Side-chain swaps in a minibinder against a Pasteurellaceae phage tail assembly protein

The target is a phage tail assembly protein from Pasteurellaceae.

Target sequence: MKKTDPNVTTVKLKAGIVRGEQTITEIQVRKPNIQALKGLKLLDLMQSDVNSIITLLPRITQPMLNKSDIDRLDVADFTKLTGAVFEVMNLNEDDTDSEDDSGKSDSSLIA

Starting binder sequence: SEEERELRREFIELLKDLREELEEAGAPEKDLKLLDRIIERMEKEPEKDPLEIMVDGKKEVAEAGATELMRRGIHFVKQIIKASLQ

Backbone model:
């Protein structure tokens, strides 16, 4: 497991999630693939639809968050997780490749 | 090739889902036609890298002055495809 994998971000929870005698305060959120998005509407996710985020989180978190964990999340922690989802999907900013005109100002590479 | 064909079919379905969602949201016909061209390339060029098609498509969408919703939707689908190819 890479510490600096660009497809994974680590979220530090304030209140955390109590499981038995442990309180989980760190969650890894990973970039979703197409399987993780099954049954979800793309525009709903792009607009931070709460139900869509609740559905997605178990599919992309380590340790895996179940529905009960998510239902009991402190609001600030849920907001942090939502932000992490957008961070790994790169939805808060444009991809840097969109302005790269590498080699195509002229198709023949005029000498 | 067998796994690549199955993934490509899923990518095409994802793009079609985006098209349907954009149409329902009232996207202009220009945006829908741009997306249709991307879908057609994905269907007709099975040997071309799907991520390359998406990179080219995103550039074309930006150059055409598509709506922000279309630009964000294409970027989102590109990211999903990229993650699925890893």
């Amino acid at each position: 497991m890479k510490k600096t994998d660009p497809n994974v971000t680590t979220v530090k929870l304030k209140a955390g999630i109590v499981r038995g005698e442990q309180t989980i305060t760190e969650i890894q959120v990973r970039k979703p693939n197409i399987q993780a998005l099954k049954g979800l509407k793309l525009l709903d996710l792009m607009q931070s639809d709460v139900n869509s985020i609740i559905t997605l989180l178990p599919r992309i978190t380590q340790p895996m968050l179940n529905k009960s964990d998510i239902d009991r999340l402190d609001v600030a922690d849920f907001t942090k997780l939502t932000g992490a989802v957008f961070e790994v999907m790169n939805l808060n900013e444009d991809d840097t490749d969109s302005e790269d005109d590498s080699g195509k100002s002229d198709s023949s590479l005029i000498a | 090739s067998e796994e690549e064909r199955e993934l490509r079919r899923e990518f095409i379905e994802l793009l079609k889902d985006l098209r349907e969602e954009l149409e329902e949201a009232g996207a202009p016909e220009k945006d829908l036609k741009l997306l249709d061209r991307i879908i057609e390339r994905m269907e007709k060029e099975p040997e071309k890298d799907p991520l390359e098609i998406m990179v080219d498509g995103k550039k074309e969408v930006a150059e055409a002055g598509a709506t922000e919703l279309m630009r964000r939707g294409i970027h989102f689908v590109k990211q999903i495809i990229k993650a699925s190819l890893q």

All structures and effects on binding described here are computational predictions and have not been tested experimentally.

The first candidate carries L22V in binder helix 1 and is expected to bind about as well as the starting design, which remains the baseline. Valine packs against target Leu43 just as leucine does, so a shorter hydrophobic side chain appears sufficient for this contact.

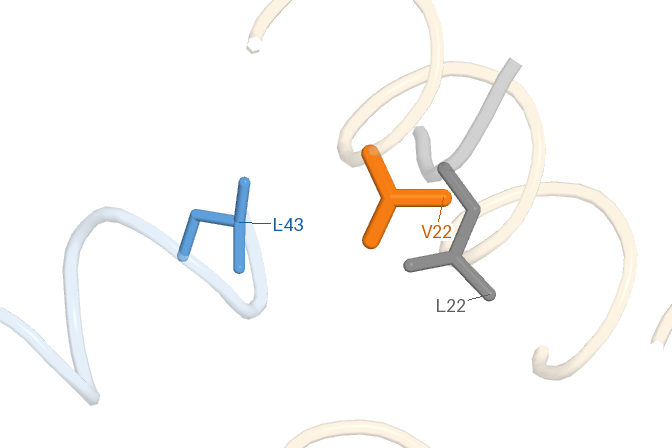
L22V beside target Leu43, with the old side chain in gray, the new one in orange and the target in blue. Dashes in these pictures mark polar contacts in a single prediction; some don't hold up in repeat predictions, and the text doesn't count them.

F76M, in helix 4, is favored by the calculation. Binder Phe76 lies against a hydrophobic patch formed by target Leu42, Leu45, Met46, Met89 and Leu91. Methionine keeps all but Leu91, and its flexible chain may fit the patch more easily. Elsewhere, binder Lys58 and Lys82 gain salt bridges to target Asp95 and Asp97, respectively, while binder Arg72 loses a hydrogen bond to the target Met46 backbone. This candidate becomes the baseline.

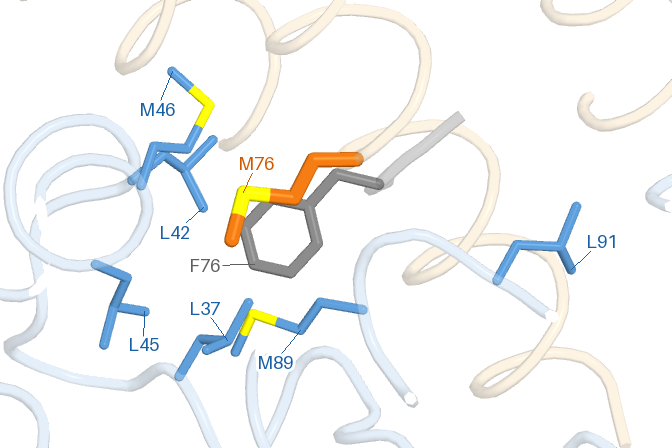
F76M among target Leu42, Leu45, Met46, Met89 and Leu91.

With L69K in helix 4, predicted binding is essentially unchanged, and the swap is not kept. Lysine preserves the contact with target Leu43, presumably through the hydrocarbon portion of its side chain.

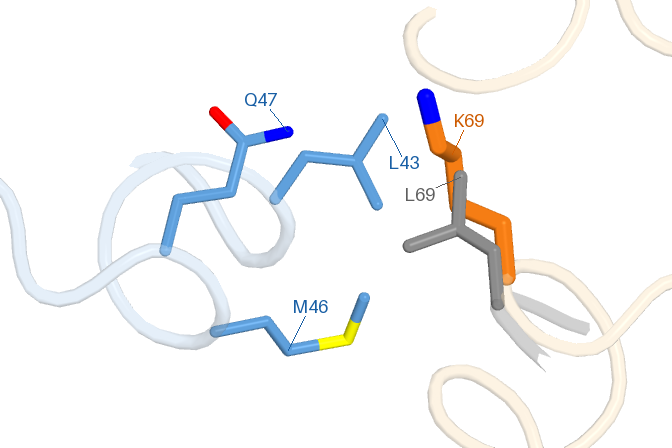
L69K with target Leu43, Met46 and Gln47.

Combining G73A and K82Y, both in helix 4, gives what is expected to be a stronger binder. Gly73 only grazes target Met46, whereas the methyl group of alanine rests against it. Tyr82 gives up the lysine's salt bridge to target Asp97 and makes marginal contact with target Asn7 and Lys31. Binder Glu21, Leu69 and Gln86 also lose interactions. Better packing on Met46 is a plausible source of the gain, but neither swap is tested alone. Both enter the baseline.

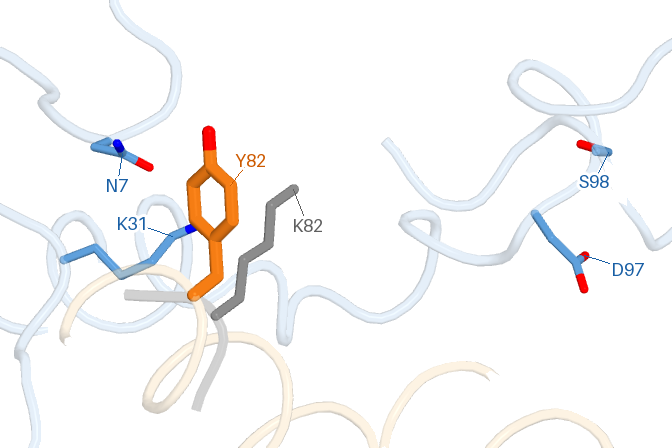
K82Y with target Asn7, Lys31, Asp97 and Ser98.

The calculation strongly disfavors E21L in helix 1, and the baseline stands. Glu21 hydrogen-bonds to the backbone of target Leu42 and Leu43. Leucine retains the packing against target Lys41 and Leu43 but cannot form these bonds. The binder also shifts, and its Leu18 parts from target Leu42. Placing a bulky nonpolar group against polar backbone atoms may cost more than losing the bonds alone.

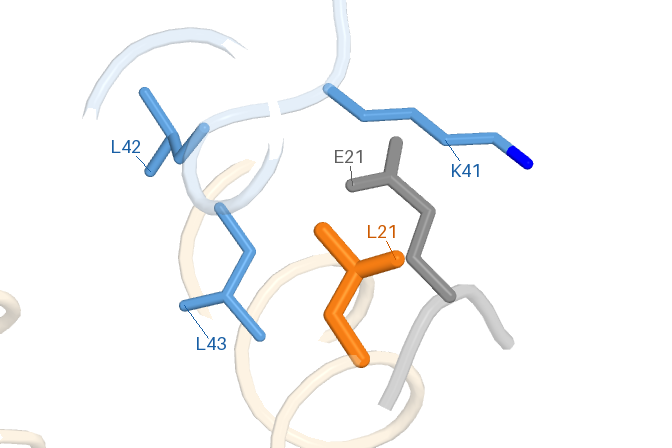
E21L beside target Lys41, Leu42 and Leu43.

The candidate with L7F, also in helix 1, is expected to be a weaker binder and is set aside. Phenylalanine turns a glancing contact with target Ile34 into full packing, but binder His75 loses its hydrogen bond to the target Asn90 backbone. The larger ring may improve the local fit at the expense of another part of the interface.

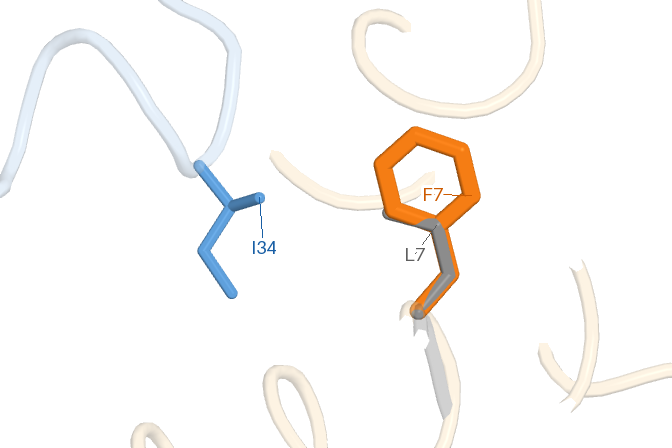
L7F near target Ile34, with the old binder superimposed on the new pose.

Q79N shortens an amide side chain in helix 4 and is disfavored by the calculation. Gln79 lies against target Lys31 and hydrogen-bonds to it. Asparagine bonds instead to target Asn92 and the Met89 backbone, while binder Arg72 and Met76 lose the contacts they make with target Leu91 in the current baseline. The new bonds apparently do not repay these losses, and glutamine stays.

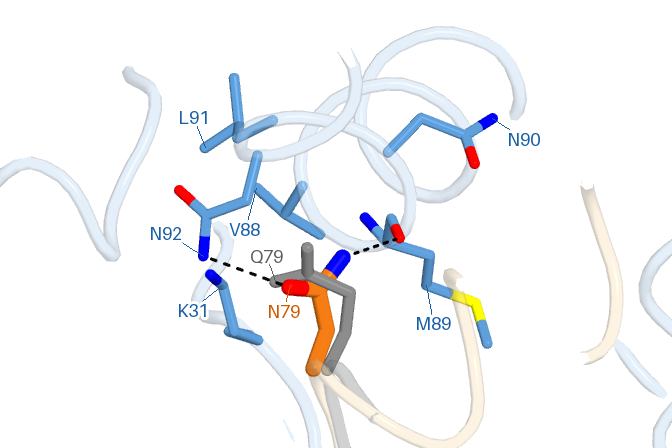
Q79N with target Lys31, Met89, Leu91 and Asn92.

With F11T in helix 1, a weaker binder is expected, so the swap is dropped. The Phe11 ring rests on target Ile34, which the smaller, more polar threonine hardly reaches. Binder Ile80 gains a contact with target Met89, but hydrophobic cover for Ile34 seems to matter more.

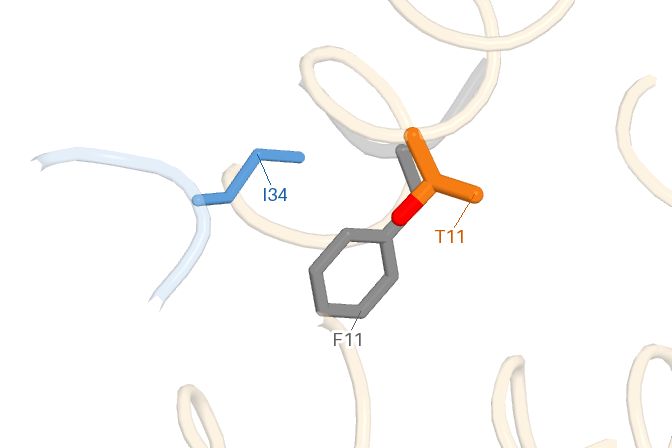
F11T next to target Ile34.

K78L in helix 4 makes little difference in the calculation, and the baseline is retained. Neither the baseline's lysine nor the leucine makes a lasting contact with the target, which is consistent with the charge being dispensable here.

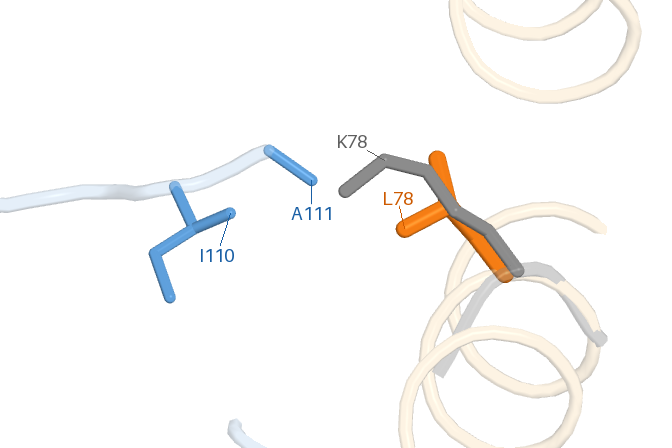
K78L with target Ile110 and Ala111.

L18K, in helix 1, is expected to give a much weaker binder and is not adopted. Like leucine, lysine touches target Leu42, and it adds a hydrogen bond to the target Leu40 backbone. However, binder Leu14, Ala73 and Met76 lose their packing against target Leu42, Met46 and Leu45, respectively. A charge at this site probably disrupts the surrounding hydrophobic cluster.

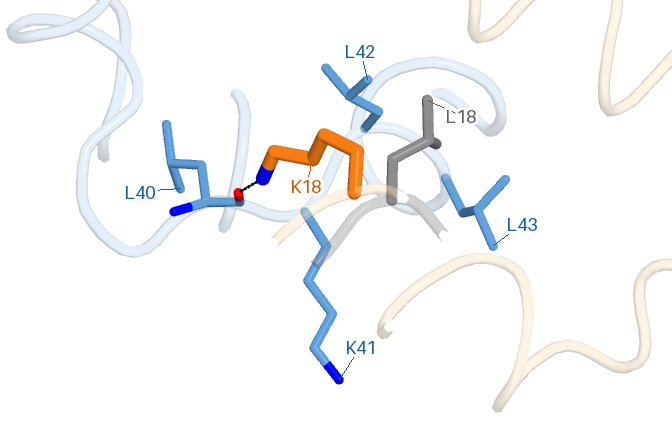
L18K beside target Leu40, Lys41, Leu42 and Leu43.

The helix 4 swap R72Q is neither favored nor disfavored, leaving the baseline as it is. Arginine's hydrogen bond to the target Leu91 backbone gives way to a faint contact between glutamine and target Met46. Binder Gln79 and Ile80 both settle against target Met89, which may offset the loss.

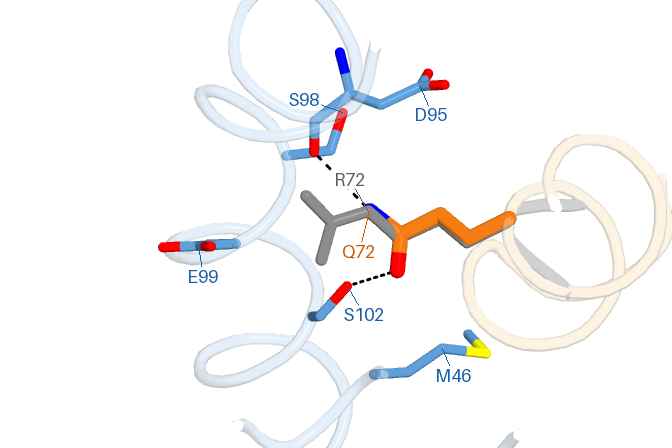
R72Q with target Met46, Asp95, Ser98, Glu99 and Ser102, the old binder superimposed on the new pose.

A83P, near the end of helix 4, is heavily disfavored by the calculation and is discarded. Ala83 fits against target Lys31 and Asn33, whereas proline keeps only Lys31. The binder moves, and its Leu14, Arg72 and His75 lose contacts. Proline lacks the backbone amide hydrogen used in helical bonding, so distortion of the helix end is a likely cause.

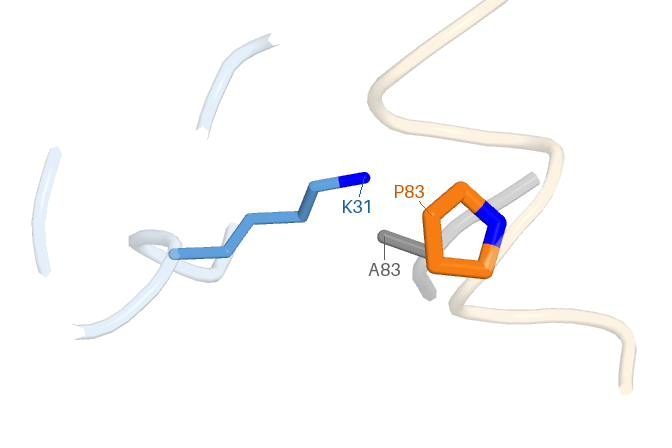
A83P next to target Lys31.

With L14W in helix 1, the candidate is expected to be a weaker binder, and leucine is retained. Tryptophan keeps the contacts with target Ile34 and Leu42 and adds Leu37. The pose changes, however, separating binder Glu10 from target Ile34, binder Met76 from target Leu45 and binder Arg72 from target Leu91. The indole may be too large to fit without displacing its neighbors.

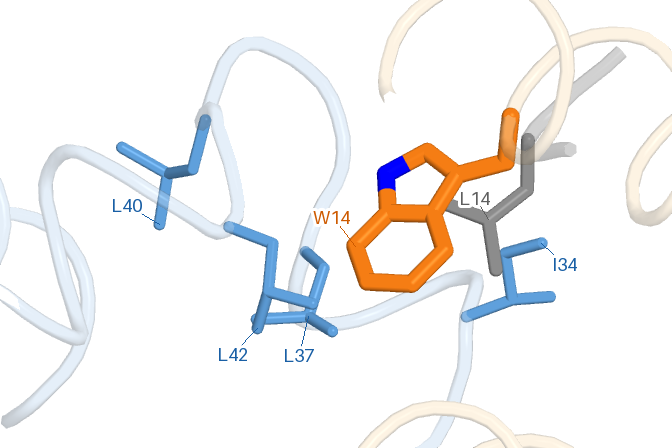
L14W among target Ile34, Leu37, Leu40 and Leu42.

R72N in helix 4 leaves expected binding about level with the baseline and is not carried forward. Asparagine loses the bond to the target Leu91 backbone and only brushes target Met46. As the binder repositions, its His75 trades a backbone hydrogen bond at target Asn90 for one at Met89. Together with R72Q, this suggests that the arginine's bond is replaceable.

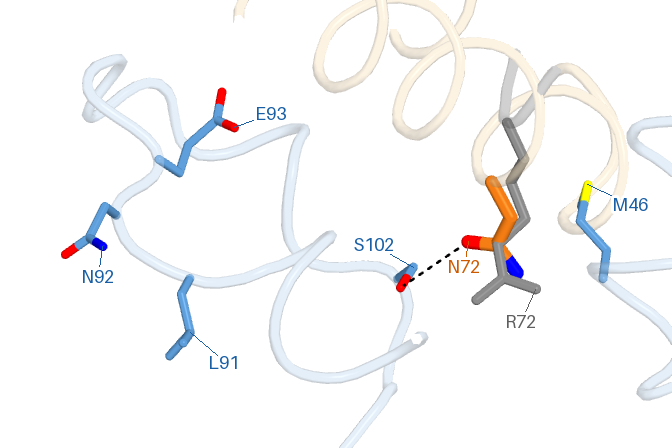
R72N with target Met46, Leu91, Asn92 and Glu93.

The pairing of E21A in helix 1 with M76Q in helix 4 is disfavored by the calculation, and neither swap is kept. Ala21 still touches target Leu43 but loses target Lys41 and the backbone hydrogen bonds. Gln76 bonds to the target Met89 backbone while losing target Leu45 and Leu91. In the altered pose, binder Leu14 and Leu18 leave target Leu42. The missing glutamate, a polar amide in the hydrophobic patch, or both could be responsible.

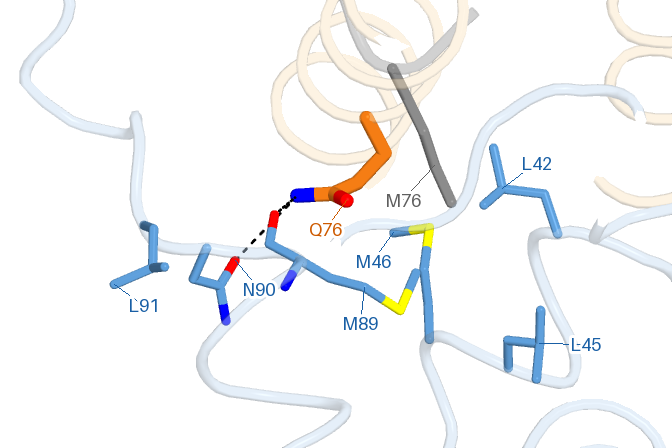
M76Q among target Leu42, Leu45, Met46, Met89 and Leu91.

A candidate with A83Y in helix 4 and Q86Y in the terminal loop is expected to be a far weaker binder, so the baseline holds. Tyr83 adds target Asn7 and Pro32 to alanine's contacts, while Tyr86 loses glutamine's light touch on Asn7. The binder is displaced, its Leu18 leaving target Leu42 and its His75 leaving target Asn90. Crowding at position 83 is plausible, although the two effects cannot be separated.

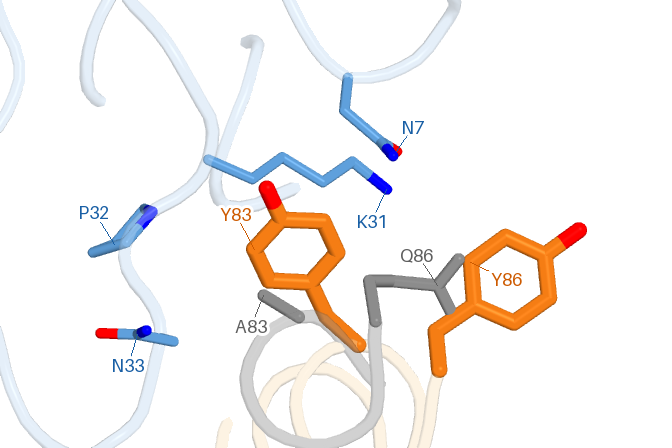
A83Y and Q86Y with target Asn7, Lys31, Pro32 and Asn33.

M76W in helix 4 is a swap the calculation favors. Tryptophan keeps methionine's contacts with target Leu42, Leu45, Met46 and Met89, and exchanges Leu91 for Phe86. The pose adjusts so that binder His75 and Gln79 hydrogen-bond to the target Met89 backbone, while bonds from binder Arg72 to target Leu91 and from His75 to target Asn90 disappear. Binder Leu14 also leaves target Leu42. The broad indole probably fills the hydrophobic patch more completely, and Trp76 joins the baseline.

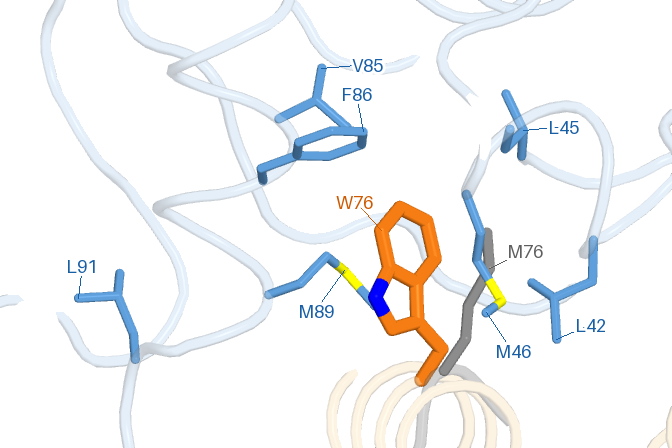
M76W among target Leu42, Leu45, Met46, Phe86 and Met89.

E21S in helix 1 together with E68R in helix 4 makes no clear difference to predicted binding, and the baseline is unchanged. Ser21 retains only the packing against target Leu43, and Arg68 skims target Asp101 where glutamate had no persistent partner. The Glu21 hydrogen bonds to the target backbone may therefore be dispensable in this background, unless the arginine compensates for them.

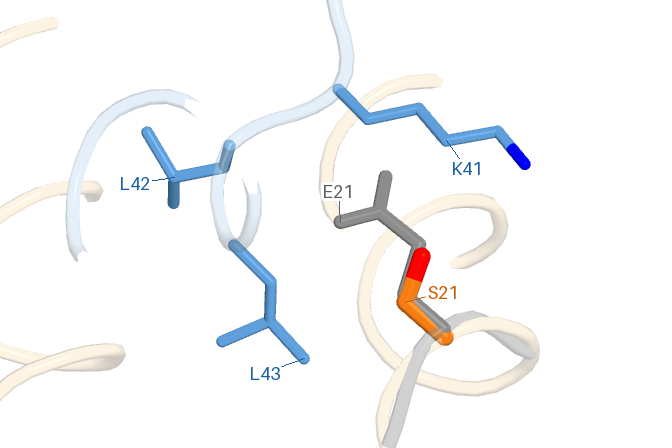
E21S beside target Lys41, Leu42 and Leu43.

The candidate carrying R72K and Q79E, both in helix 4, is expected to match the baseline and does not replace it. Lys72, like arginine, scarcely meets target Met46. Glu79 forms a salt bridge with target Lys31 but gives up glutamine's packing on target Met89 and its backbone bonds to Met89 and Leu91. Binder Trp76 gains a hydrogen bond to target Asn90, and the gains and losses may roughly cancel.

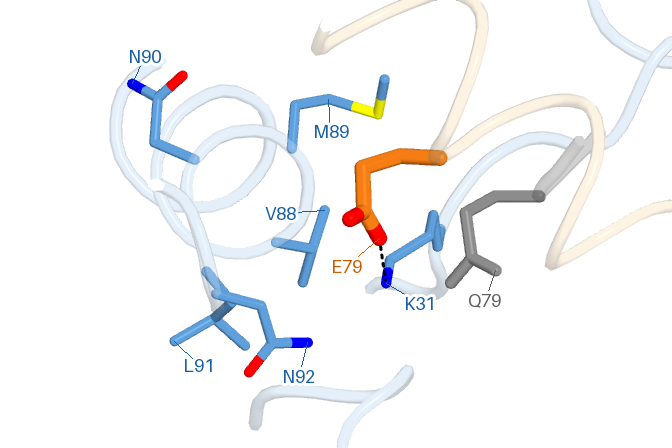
Q79E with target Lys31, Met89, Asn90 and Leu91.

The best design overall differs from the start by G73A, F76W and K82Y. It is expected to be a much stronger binder than the starting design, and its interface is predicted with confidence.

Final binder sequence: SEEERELRREFIELLKDLREELEEAGAPEKDLKLLDRIIERMEKEPEKDPLEIMVDGKKEVAEAGATELMRRAIHWVKQIIYASLQ

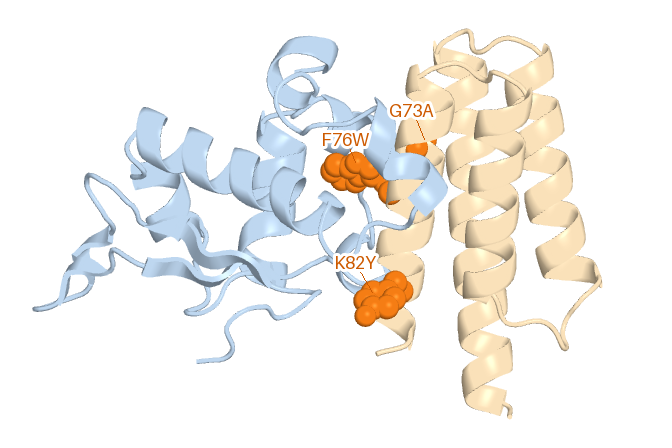
The final complex, with the target in pale blue, the binder in pale orange and side chains that differ from the start as orange spheres.

For this target, the predictions favor a hydrophobic face built from binder helices 1 and 4. Position 76 does best with tryptophan, which spans target Leu42, Leu45, Met46, Phe86 and Met89. Binder Ala73 adds packing on Met46, although its benefit is seen only together with Tyr82. Binder Leu18 supplies a nonpolar partner for target Leu42 and Leu43, while the binder's aromatic Phe11 and medium-sized Leu14 cover target Ile34. At the polar margins, the calculation prefers a side chain at binder position 79 long enough to reach target Lys31, and a small, helix-compatible alanine at 83. Glutamate suits binder position 21, with serine tolerated alongside E68R. Binder positions 22, 69, 72 and 78 accept the swaps tried without gain.

The predictions argue against lysine at binder position 18, leucine at 21, proline at 83, shorter side chains at 11 or 79, and large rings at 7 or 14. Glutamine at 76 and tyrosine at 83 are also suspect, though each appears only in a pair. An added contact tends not to be favored when it costs packing or backbone hydrogen bonds elsewhere without replacing them.